Edits to a nanobody against a Prevotella disiens antitoxin

The target is the antitoxin component of a Prevotella disiens toxin-antitoxin system, possibly a single domain of it.

Target sequence: MNIEYKNIELDKKRINDLASKVALMLEDEGVEGNEALAVLGCTSAFEMFYLATLKHVSPSEFYVLYNKILNTFYDESCVKLLKLENKQNNKKGGEQ

Starting nanobody, numbered sequentially along the chain: EVQLQASGGGLVQAGGSLRLSCAASGSSYDIKYMAWYRQSPGKERELVAKSALIYKQYADSVKGRFTISNDAAKNTVDLQMNSLKPEDTAVYYCNALVKSKDPGSGERYHVWGQGTQVTVSS

The two are predicted to dock like this:
């Protein structure tokens, strides 16, 4: 399944796999919690500026793309967390 | 002190499946992630898969064939290995990155389990 925006097509599975590598690398560096979130936010903001410079367009175009990407994966993460919570509750109450 | 116990290895024919399991025991620590590594004769130990909650990382050579899963309530990580090839023959090692719960310390360190042999015959 892909994310499409204008002439840009993104592979969600590939992005998830790479994002996992980044998140686990932050753990290896001892970066966690609010600091990890700040590092990722800063990196995203810098990347939007960098890409806009390369493409000679306003950073706002990449900010729109970023928010579409963020919303897609935020919604998917909420679903995953609900599934994990349901699995734990079923083990406590249902298996015996 | 954290200890890791791995199980599930053995001999299987090419194309077959095996499931490895690793359980962490001990107290006074937080597990940041759990992982499987492997080492073939004459080669360096290599990452196979790493997992923390929703985050999962795989070596390119096992993508699509191996699945890592973890159960935080049981402090276990499993590696489901499907479509096994002779190249997958190795000693498989469980690993965890842990953080001490001791106040003021926050030390991070790796814990290794004893290896379990996986042999895939032609």
């Amino acid at each position: 399944m892909n994310i499409e925006y204008k002439n840009i097509e993104l592979d969600k599975k590939r992005i998830n796999d790479l994002a996992s590598k980044v998140a686990l690398m932050l753990e290896d560096e001892g970066v966690e919690g609010n600091e990890a979130l700040a590092v990722l936010g800063c990196t995203s903001a810098f990347e939007m500026f960098y890409l806009a410079t390369l493409k000679h367009v306003s950073p706002s175009e990449f900010y729109v793309l970023y928010n579409k990407i963020l919303n897609t994966f935020y919604d998917e993460s909420c679903v995953k967390l609900l599934k994990l919570e349901n699995k734990q509750n079923n083990k406590k109450g249902g298996e015996q | 002190e954290v200890q890791l116990q791995a199980s599930g290895g053995g001999l299987v024919q090419a194309g077959g499946s095996l499931r490895l399991s690793c359980a962490a025991s001990g107290s006074s620590y937080d597990i940041k992630y759990m992982a499987w590594y492997r080492q073939s004769p004459g080669k360096e130990r290599e990452l196979v898969a790493k997992s923390a909650l929703i985050y999962k990382q795989y070596a390119d050579s096992v993508k699509g064939r191996f699945t890592i899963s973890n159960d935080a309530a049981k402090n276990t990580v499993d590696l489901q290995m499907n479509s096994l090839k002779p190249e997958d023959t190795a000693v498989y090692y469980c690993n965890a990155l842990v953080k001490s719960k001791d106040p003021g310390s926050g030390e991070r360190y790796h814990v290794w389990g004893q290896g379990t042999q996986v042999t895939v015959s032609s």

All structures and binding changes here are computed, and none is measured in the lab.

1. Is the candidate with Tyr33→His and Arg108→Lys predicted to strengthen or weaken binding? Result: Predicted to weaken it greatly. In the starting design, our first baseline, Tyr33 in CDR1 lies against target Leu24, Glu27 and Asp28 and hydrogen-bonds to Asp28. Arg108 in CDR3 forms salt bridges with target Glu27 and Glu32, hydrogen-bonds to the Glu27 backbone and touches Gly30. The candidate has no reliable placement. Shorter side chains may miss these partners, but neither edit can be blamed alone.

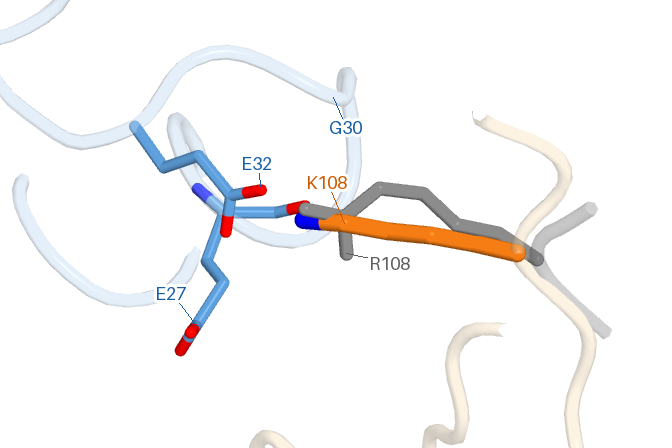
Arg108→Lys near target Glu27, Gly30 and Glu32, with the old side chain gray, the new one orange and target residues blue. Here and below, any dashes link polar atoms that lie close in one sampled model; the text goes by what most predictions agree on, which may be fewer bonds.

2. Is Tyr55→Trp with His110→Leu predicted to improve on the baseline? Result: No, a step backward. Tyr55 in CDR2 rests on Ser20, Ala23 and Leu24 of a target helix, while His110 in CDR3 makes no lasting contact. The model cannot dock the candidate with confidence. Tryptophan may be too bulky here, though an indirect effect of Leu110 is also possible.

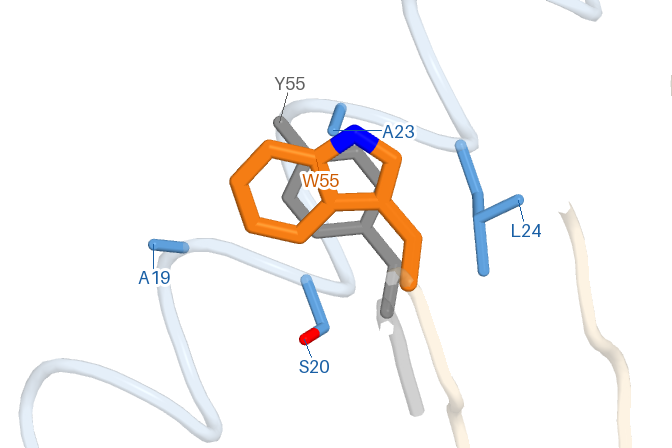
Tyr55→Trp beside target Ala19, Ser20, Ala23 and Leu24.

3. Do Lys32→Arg and Leu97→His give better predicted affinity than the baseline? Result: Yes, better affinity, and both are carried forward. The binder's Lys32 in CDR1 pairs only with the target's Glu32; arginine keeps that salt bridge and also packs against and pairs with target Glu27. In CDR3, Leu97 rests on Glu27, whereas histidine hydrogen-bonds to its backbone. Both edits plausibly suit an acidic patch that offers hydrogen-bond acceptors, and their shares cannot be separated.

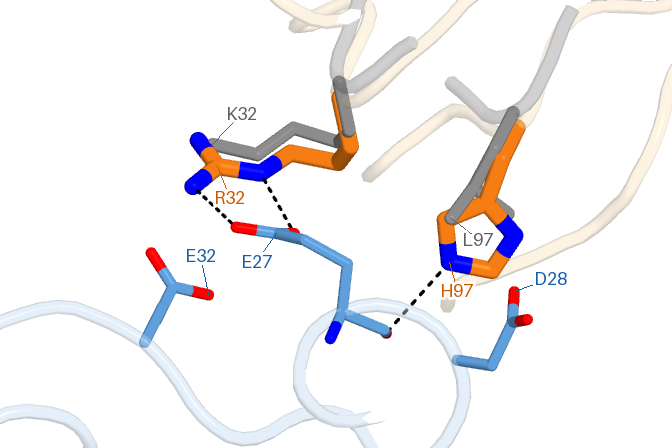
Lys32→Arg and Leu97→His with target Glu27, Asp28 and Glu32.

4. Is Lys56→Glu predicted to strengthen or weaken binding? Result: Neither; predicted binding stays about the same, and the baseline stands. This CDR2 residue hydrogen-bonds to target Ser20 through its backbone both before and after, which probably explains why reversing its charge matters so little. The binder's Leu53 also picks up contact with target Leu81, with no evident benefit.

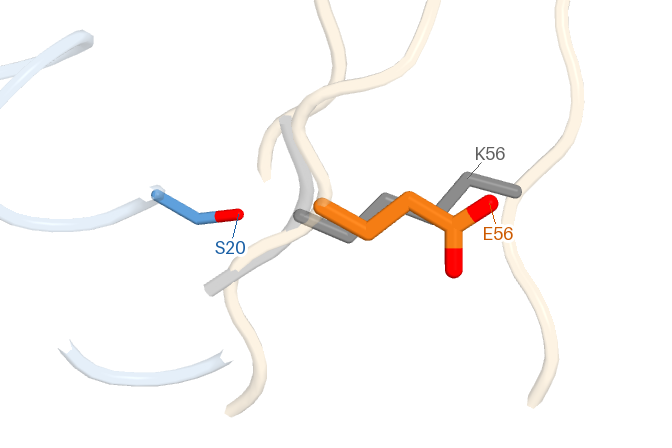
Lys56→Glu next to target Ser20.

5. Is Leu53→Val predicted to be an improvement on the baseline? Result: No, roughly equal, so leucine stays. Leu53 in CDR2 leans on target Leu84, and the shorter valine has no persistent contact with the target. That hydrophobic contact apparently contributes little.

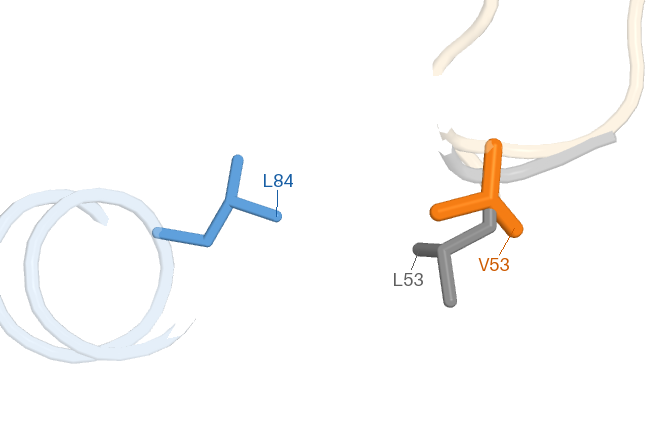
Leu53→Val near target Leu84.

6. Do Tyr33→Asp and Tyr55→Asn give the binder better predicted affinity? Result: No, far poorer affinity. The two tyrosines both cover target Leu24, and with small polar residues in their place no trustworthy complex emerges. Lost hydrophobic packing is a likely cause, and Asp33 would also bring a negative charge toward target Glu27 and Asp28.

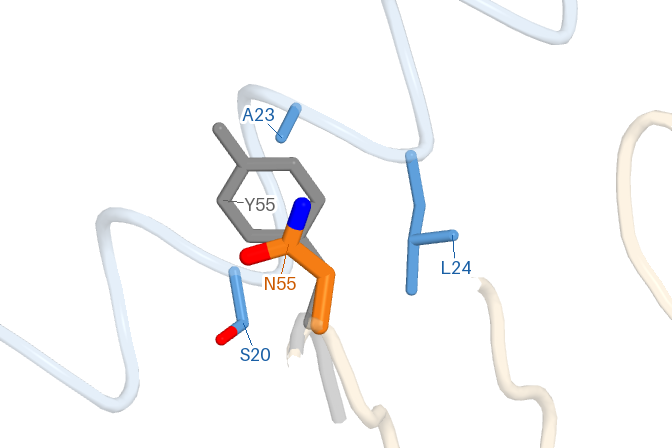
Tyr55→Asn with target Ser20, Ala23 and Leu24.

7. Is Lys56→Ser predicted to strengthen or weaken binding? Result: Neither; predicted binding is about the same, and the edit is not kept. The backbone hydrogen bond to target Ser20 survives again. Positive, negative and small neutral side chains all serve at position 56, as expected when the main chain makes the contact.

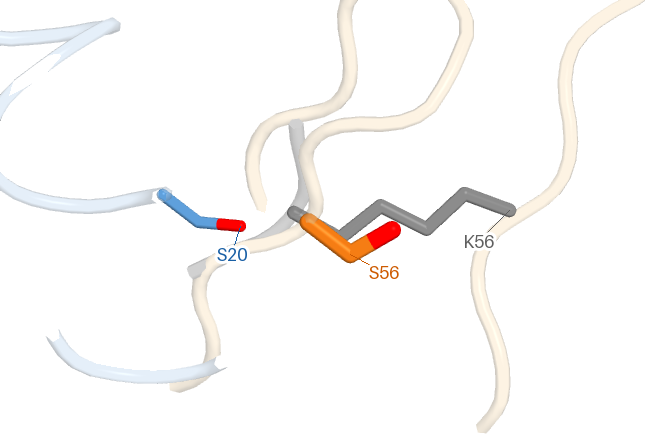
Lys56→Ser next to target Ser20.

8. Is Tyr33→Phe predicted to improve on the baseline? Result: No, a step backward. Phenylalanine keeps the ring against target Leu24, Glu27 and Asp28, but lacks the hydroxyl that hydrogen-bonds to Asp28. Since nothing else is edited, this is good evidence that the hydroxyl matters, probably by giving the carboxylate a partner at the interface.

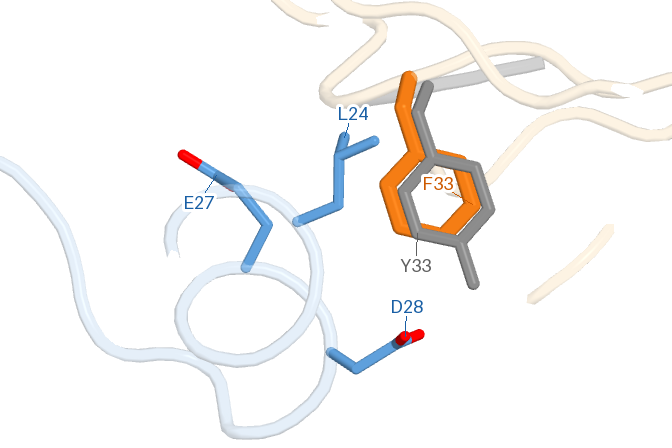
Tyr33→Phe with target Leu24, Glu27 and Asp28.

9. Does Gln57→His give better predicted affinity than the baseline? Result: Yes, better affinity, and His57 joins the baseline. Gln57 in CDR2 touches only target Lys21. Histidine lies across Asp17, Ser20 and Lys21 and hydrogen-bonds to Asp17. Target Asp17 also gains a backbone hydrogen bond from the binder's Tyr58 and a salt bridge with framework Lys63. The flat, polar ring seems to settle this part of the binder against the helix.

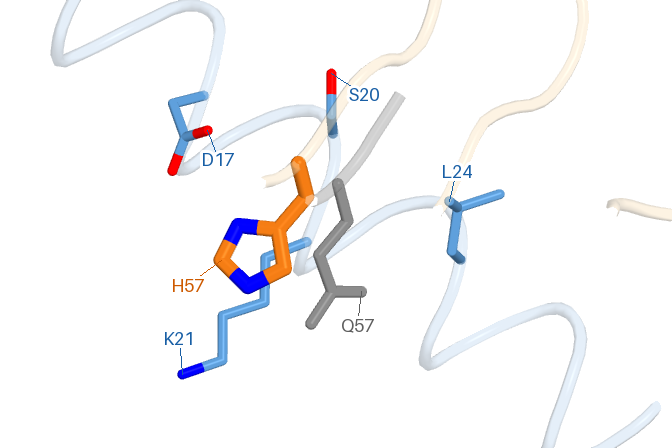
Gln57→His with target Asp17, Ser20, Lys21 and Leu24.

10. Is Tyr55→Gly predicted to strengthen or weaken binding? Result: Predicted to weaken it greatly. Tyrosine covers target Ser20, Ala23 and Leu24, but glycine only grazes Ser20 and Leu24. The binder's Ile54 shifts from target Lys80 to Ala23, and the hydrogen bonds from Lys56 to Ser20 and from His57 to Asp17 disappear. A side chain at 55 appears both to bury the helix surface and to hold CDR2 in place.

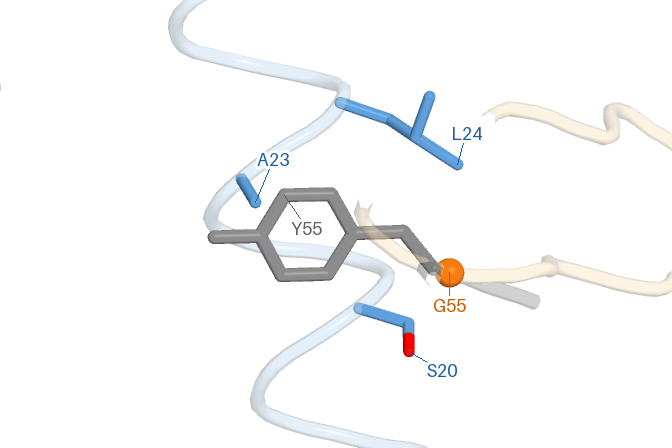
Tyr55→Gly with target Ser20, Ala23 and Leu24.

11. Is the combination of Lys50→Trp, Tyr55→His, Lys56→Thr and Tyr58→Asn predicted to be an improvement? Result: No, a large step backward. In the baseline, these CDR2 residues pack on target Leu24 (Lys50 and Tyr55) and make backbone hydrogen bonds to Ser20 (Lys56) and Asp17 (Tyr58). The candidate's position on the target is uncertain. Added bulk at 50 or a more polar ring at 55 could disturb the packing, but four simultaneous edits leave the cause open.

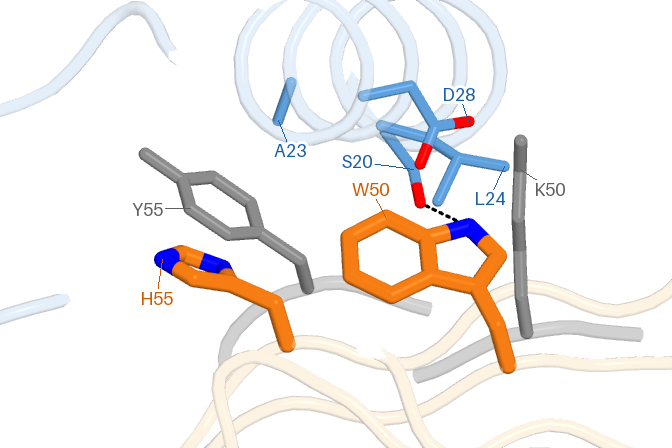
Lys50→Trp and Tyr55→His with target Ser20, Ala23, Leu24 and Asp28.

12. Does Leu53→Ile give the binder better predicted affinity? Result: No, about equal affinity, and the baseline is unchanged. Leucine packs against target Leu84, while isoleucine only brushes Leu81 and Leu84. As with valine, loosening this contact seems to cost little.

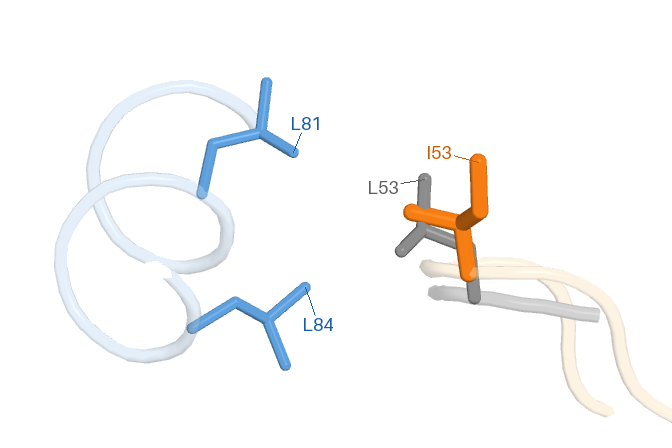
Leu53→Ile near target Leu81 and Leu84.

13. Are Arg32→Lys, Tyr55→Phe, His57→Met and His97→Leu together predicted to strengthen or weaken binding? Result: Predicted to weaken it greatly. Returning to Lys32 and Leu97 gives up the salt bridge and hydrogen bond to target Glu27. Met57 packs on target Lys21 and Leu24 but leaves Asp17, as do the binder's Tyr58 and Lys63, and Lys63 ends up near the like-charged Lys21. Phe55 keeps tyrosine's packing partners, so the lost polar contacts are the likelier explanation.

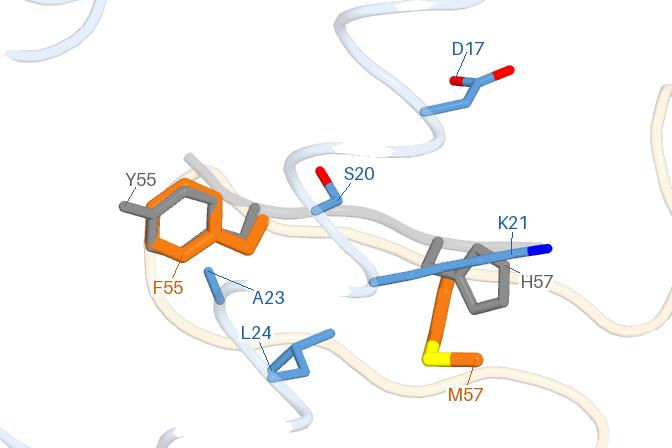
Tyr55→Phe and His57→Met with target Asp17, Ser20, Lys21, Ala23 and Leu24.

14. Is Ile54→Leu predicted to improve on the baseline? Result: No, a large step backward. Ile54 in CDR2 rests on Lys80 in another target helix. Leucine reaches Ser77 and Leu81 as well, yet the binder's Tyr58 loses its backbone hydrogen bond to target Asp17. The contacts do not explain so large a drop; isoleucine's branching close to the backbone may help shape the loop.

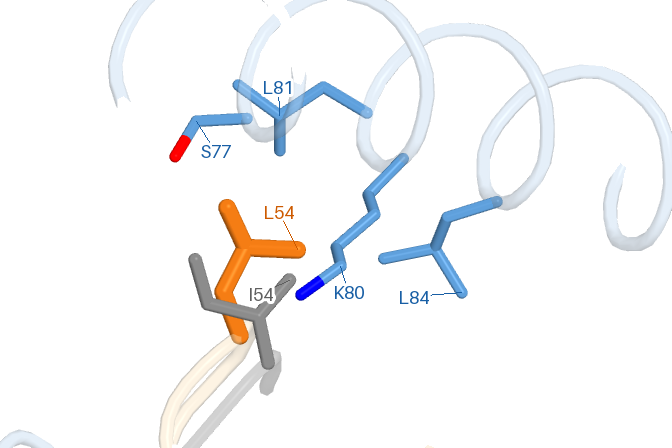
Ile54→Leu with target Ser77, Lys80, Leu81 and Leu84.

15. Do Tyr55→Trp and His57→Gln give better predicted affinity than the baseline? Result: No, poorer affinity. Tryptophan keeps tyrosine's partners and adds target Ala19, but Gln57 retreats to Lys21 alone. Target Asp17 loses its bonds to binder positions 57, 58 and 63, and Lys63 again sits near Lys21. Undoing the edit from candidate 9 could account for the decline, so tryptophan's own effect remains unclear.

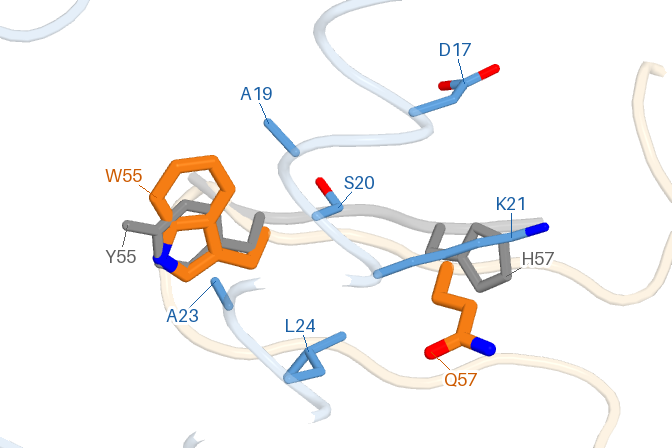
Tyr55→Trp and His57→Gln with target Asp17, Ala19, Ser20, Lys21, Ala23 and Leu24.

16. Is the candidate with Arg32→Lys, Tyr55→Phe, His57→Glu and His97→Gln predicted to strengthen or weaken binding? Result: Predicted to weaken it greatly. The edits replace Arg32 and His97, which bond to target Glu27, His57, which bonds to Asp17, and Tyr55, which covers Ala23 and Leu24. No dependable binding arrangement is found. Disturbing both acidic sites at once is a plausible cause, and Glu57 might also repel Asp17.

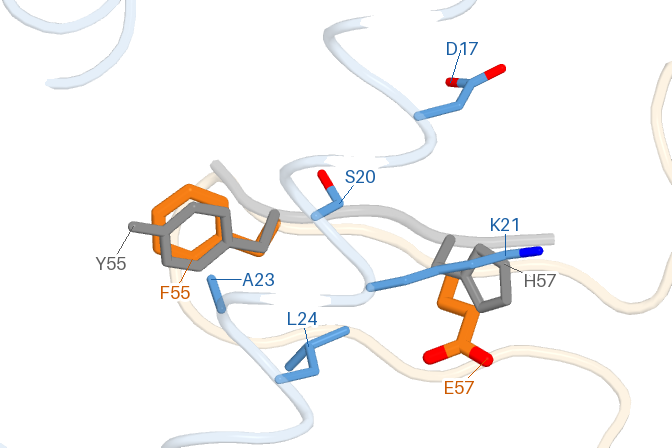
Tyr55→Phe and His57→Glu with target Asp17, Ser20, Lys21, Ala23 and Leu24.

17. Is the combination of Leu53→Val, Tyr55→Leu, Lys56→Glu and Tyr109→Phe predicted to be an improvement? Result: Yes, an improvement, and all four enter the baseline. Leu55 covers target Ser20, Ala23 and Leu24 as tyrosine does, and Glu56 keeps the backbone bond to Ser20. Val53 only skims target Leu81 and Leu84, and position 109 in CDR3 has no stable contact before or after. The binder's Ile54 gains packing on Leu81, and His97 on Glu27. Since the edits at 53 and 56 make little difference alone, a snugger fit by Leu55 is a reasonable guess, but no candidate isolates it.

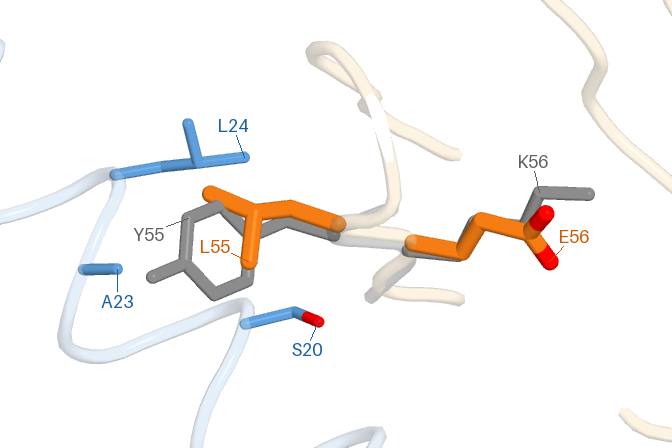
Tyr55→Leu and Lys56→Glu with target Ser20, Ala23 and Leu24.

18. Do Arg32→Lys and His57→Glu give the binder better predicted affinity? Result: No, far poorer affinity. Lys32 still pairs with the target's Glu32 but forms no salt bridge with Glu27, and the binder's His97 loses its hydrogen bond there. Glu57 touches only target Lys21, while Tyr58 and Lys63 let go of Asp17, leaving Lys63 near Lys21's positive charge. A salt bridge gained between binder Lys50 and target Asp28 evidently cannot make up for these losses.

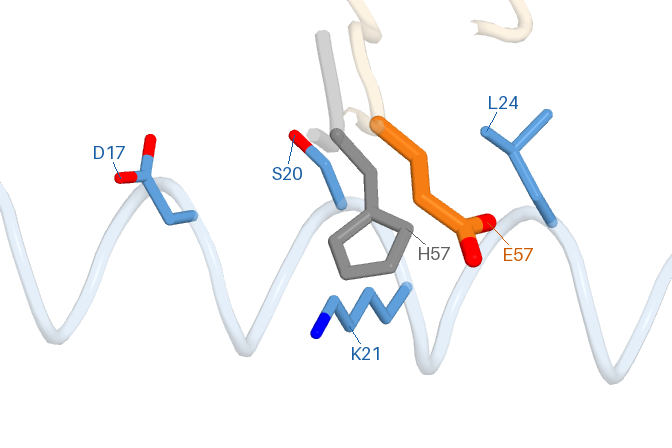
His57→Glu with target Asp17, Ser20, Lys21 and Leu24.

19. Is Arg108→Asn predicted to strengthen or weaken binding? Result: Predicted to weaken it. Arginine pairs with target Glu27 and Glu32, hydrogen-bonds to the Glu27 backbone and rests on Gly30. Short, neutral asparagine makes only faint contact with Glu27 and Gly30. This CDR3 position appears to need reach and positive charge.

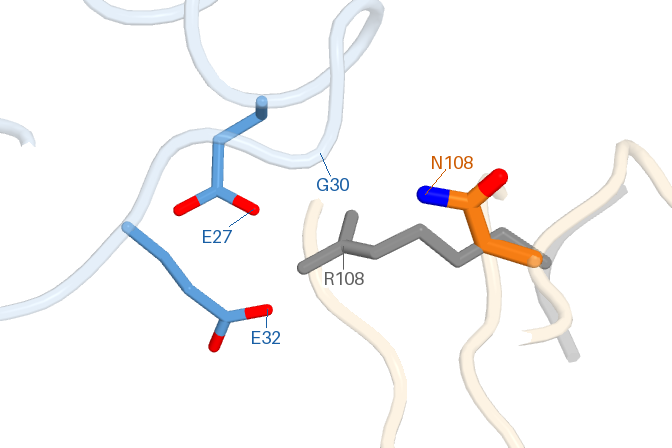
Arg108→Asn near target Glu27, Gly30 and Glu32.

The best design overall is candidate 17, predicted to bind far better than the start and modelled with a confident interface. It carries Lys32→Arg, Leu53→Val, Tyr55→Leu, Lys56→Glu, Gln57→His, Leu97→His and Tyr109→Phe.

Final sequence: EVQLQASGGGLVQAGGSLRLSCAASGSSYDIRYMAWYRQSPGKERELVAKSAVILEHYADSVKGRFTISNDAAKNTVDLQMNSLKPEDTAVYYCNAHVKSKDPGSGERFHVWGQGTQVTVSS

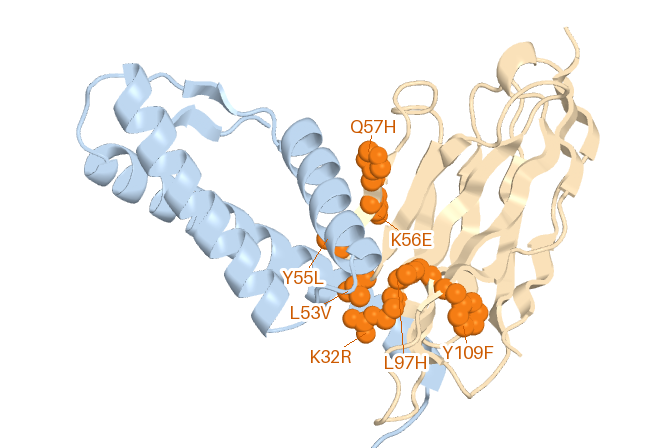
The whole final complex, with the target pale blue, the binder pale orange and side chains that differ from the start as orange spheres.

Against this target, the predictions favor a binder that covers the hydrophobic patch at Ala23 and Leu24 and bonds to the acidic residues on either side. At target Glu27 and Glu32, they favor arginine at binder positions 32 and 108, alongside His97 and the unedited Lys99, although Arg32 and His97 are never tested alone. Position 33 does best with tyrosine, whose ring covers target Leu24 and whose hydroxyl reaches Asp28. At target Asp17, they favor His57, which comes with supporting bonds from the Tyr58 backbone and Lys63.

Between these sites, position 55 appears to need a substantial hydrophobic side chain, with leucine in the best design and tyrosine also serving. Position 54, facing target Ser77, Lys80 and Leu81, prefers isoleucine. Position 53 tolerates leucine, valine or isoleucine, and position 56 tolerates either charge or serine.

The predictions argue against removing the hydroxyl at 33, emptying position 55, putting leucine at 54, shortening and neutralizing Arg108, or giving up the bonds to target Asp17 and Glu27. Touching more target residues, as Leu54 does, is no guarantee of better predicted binding.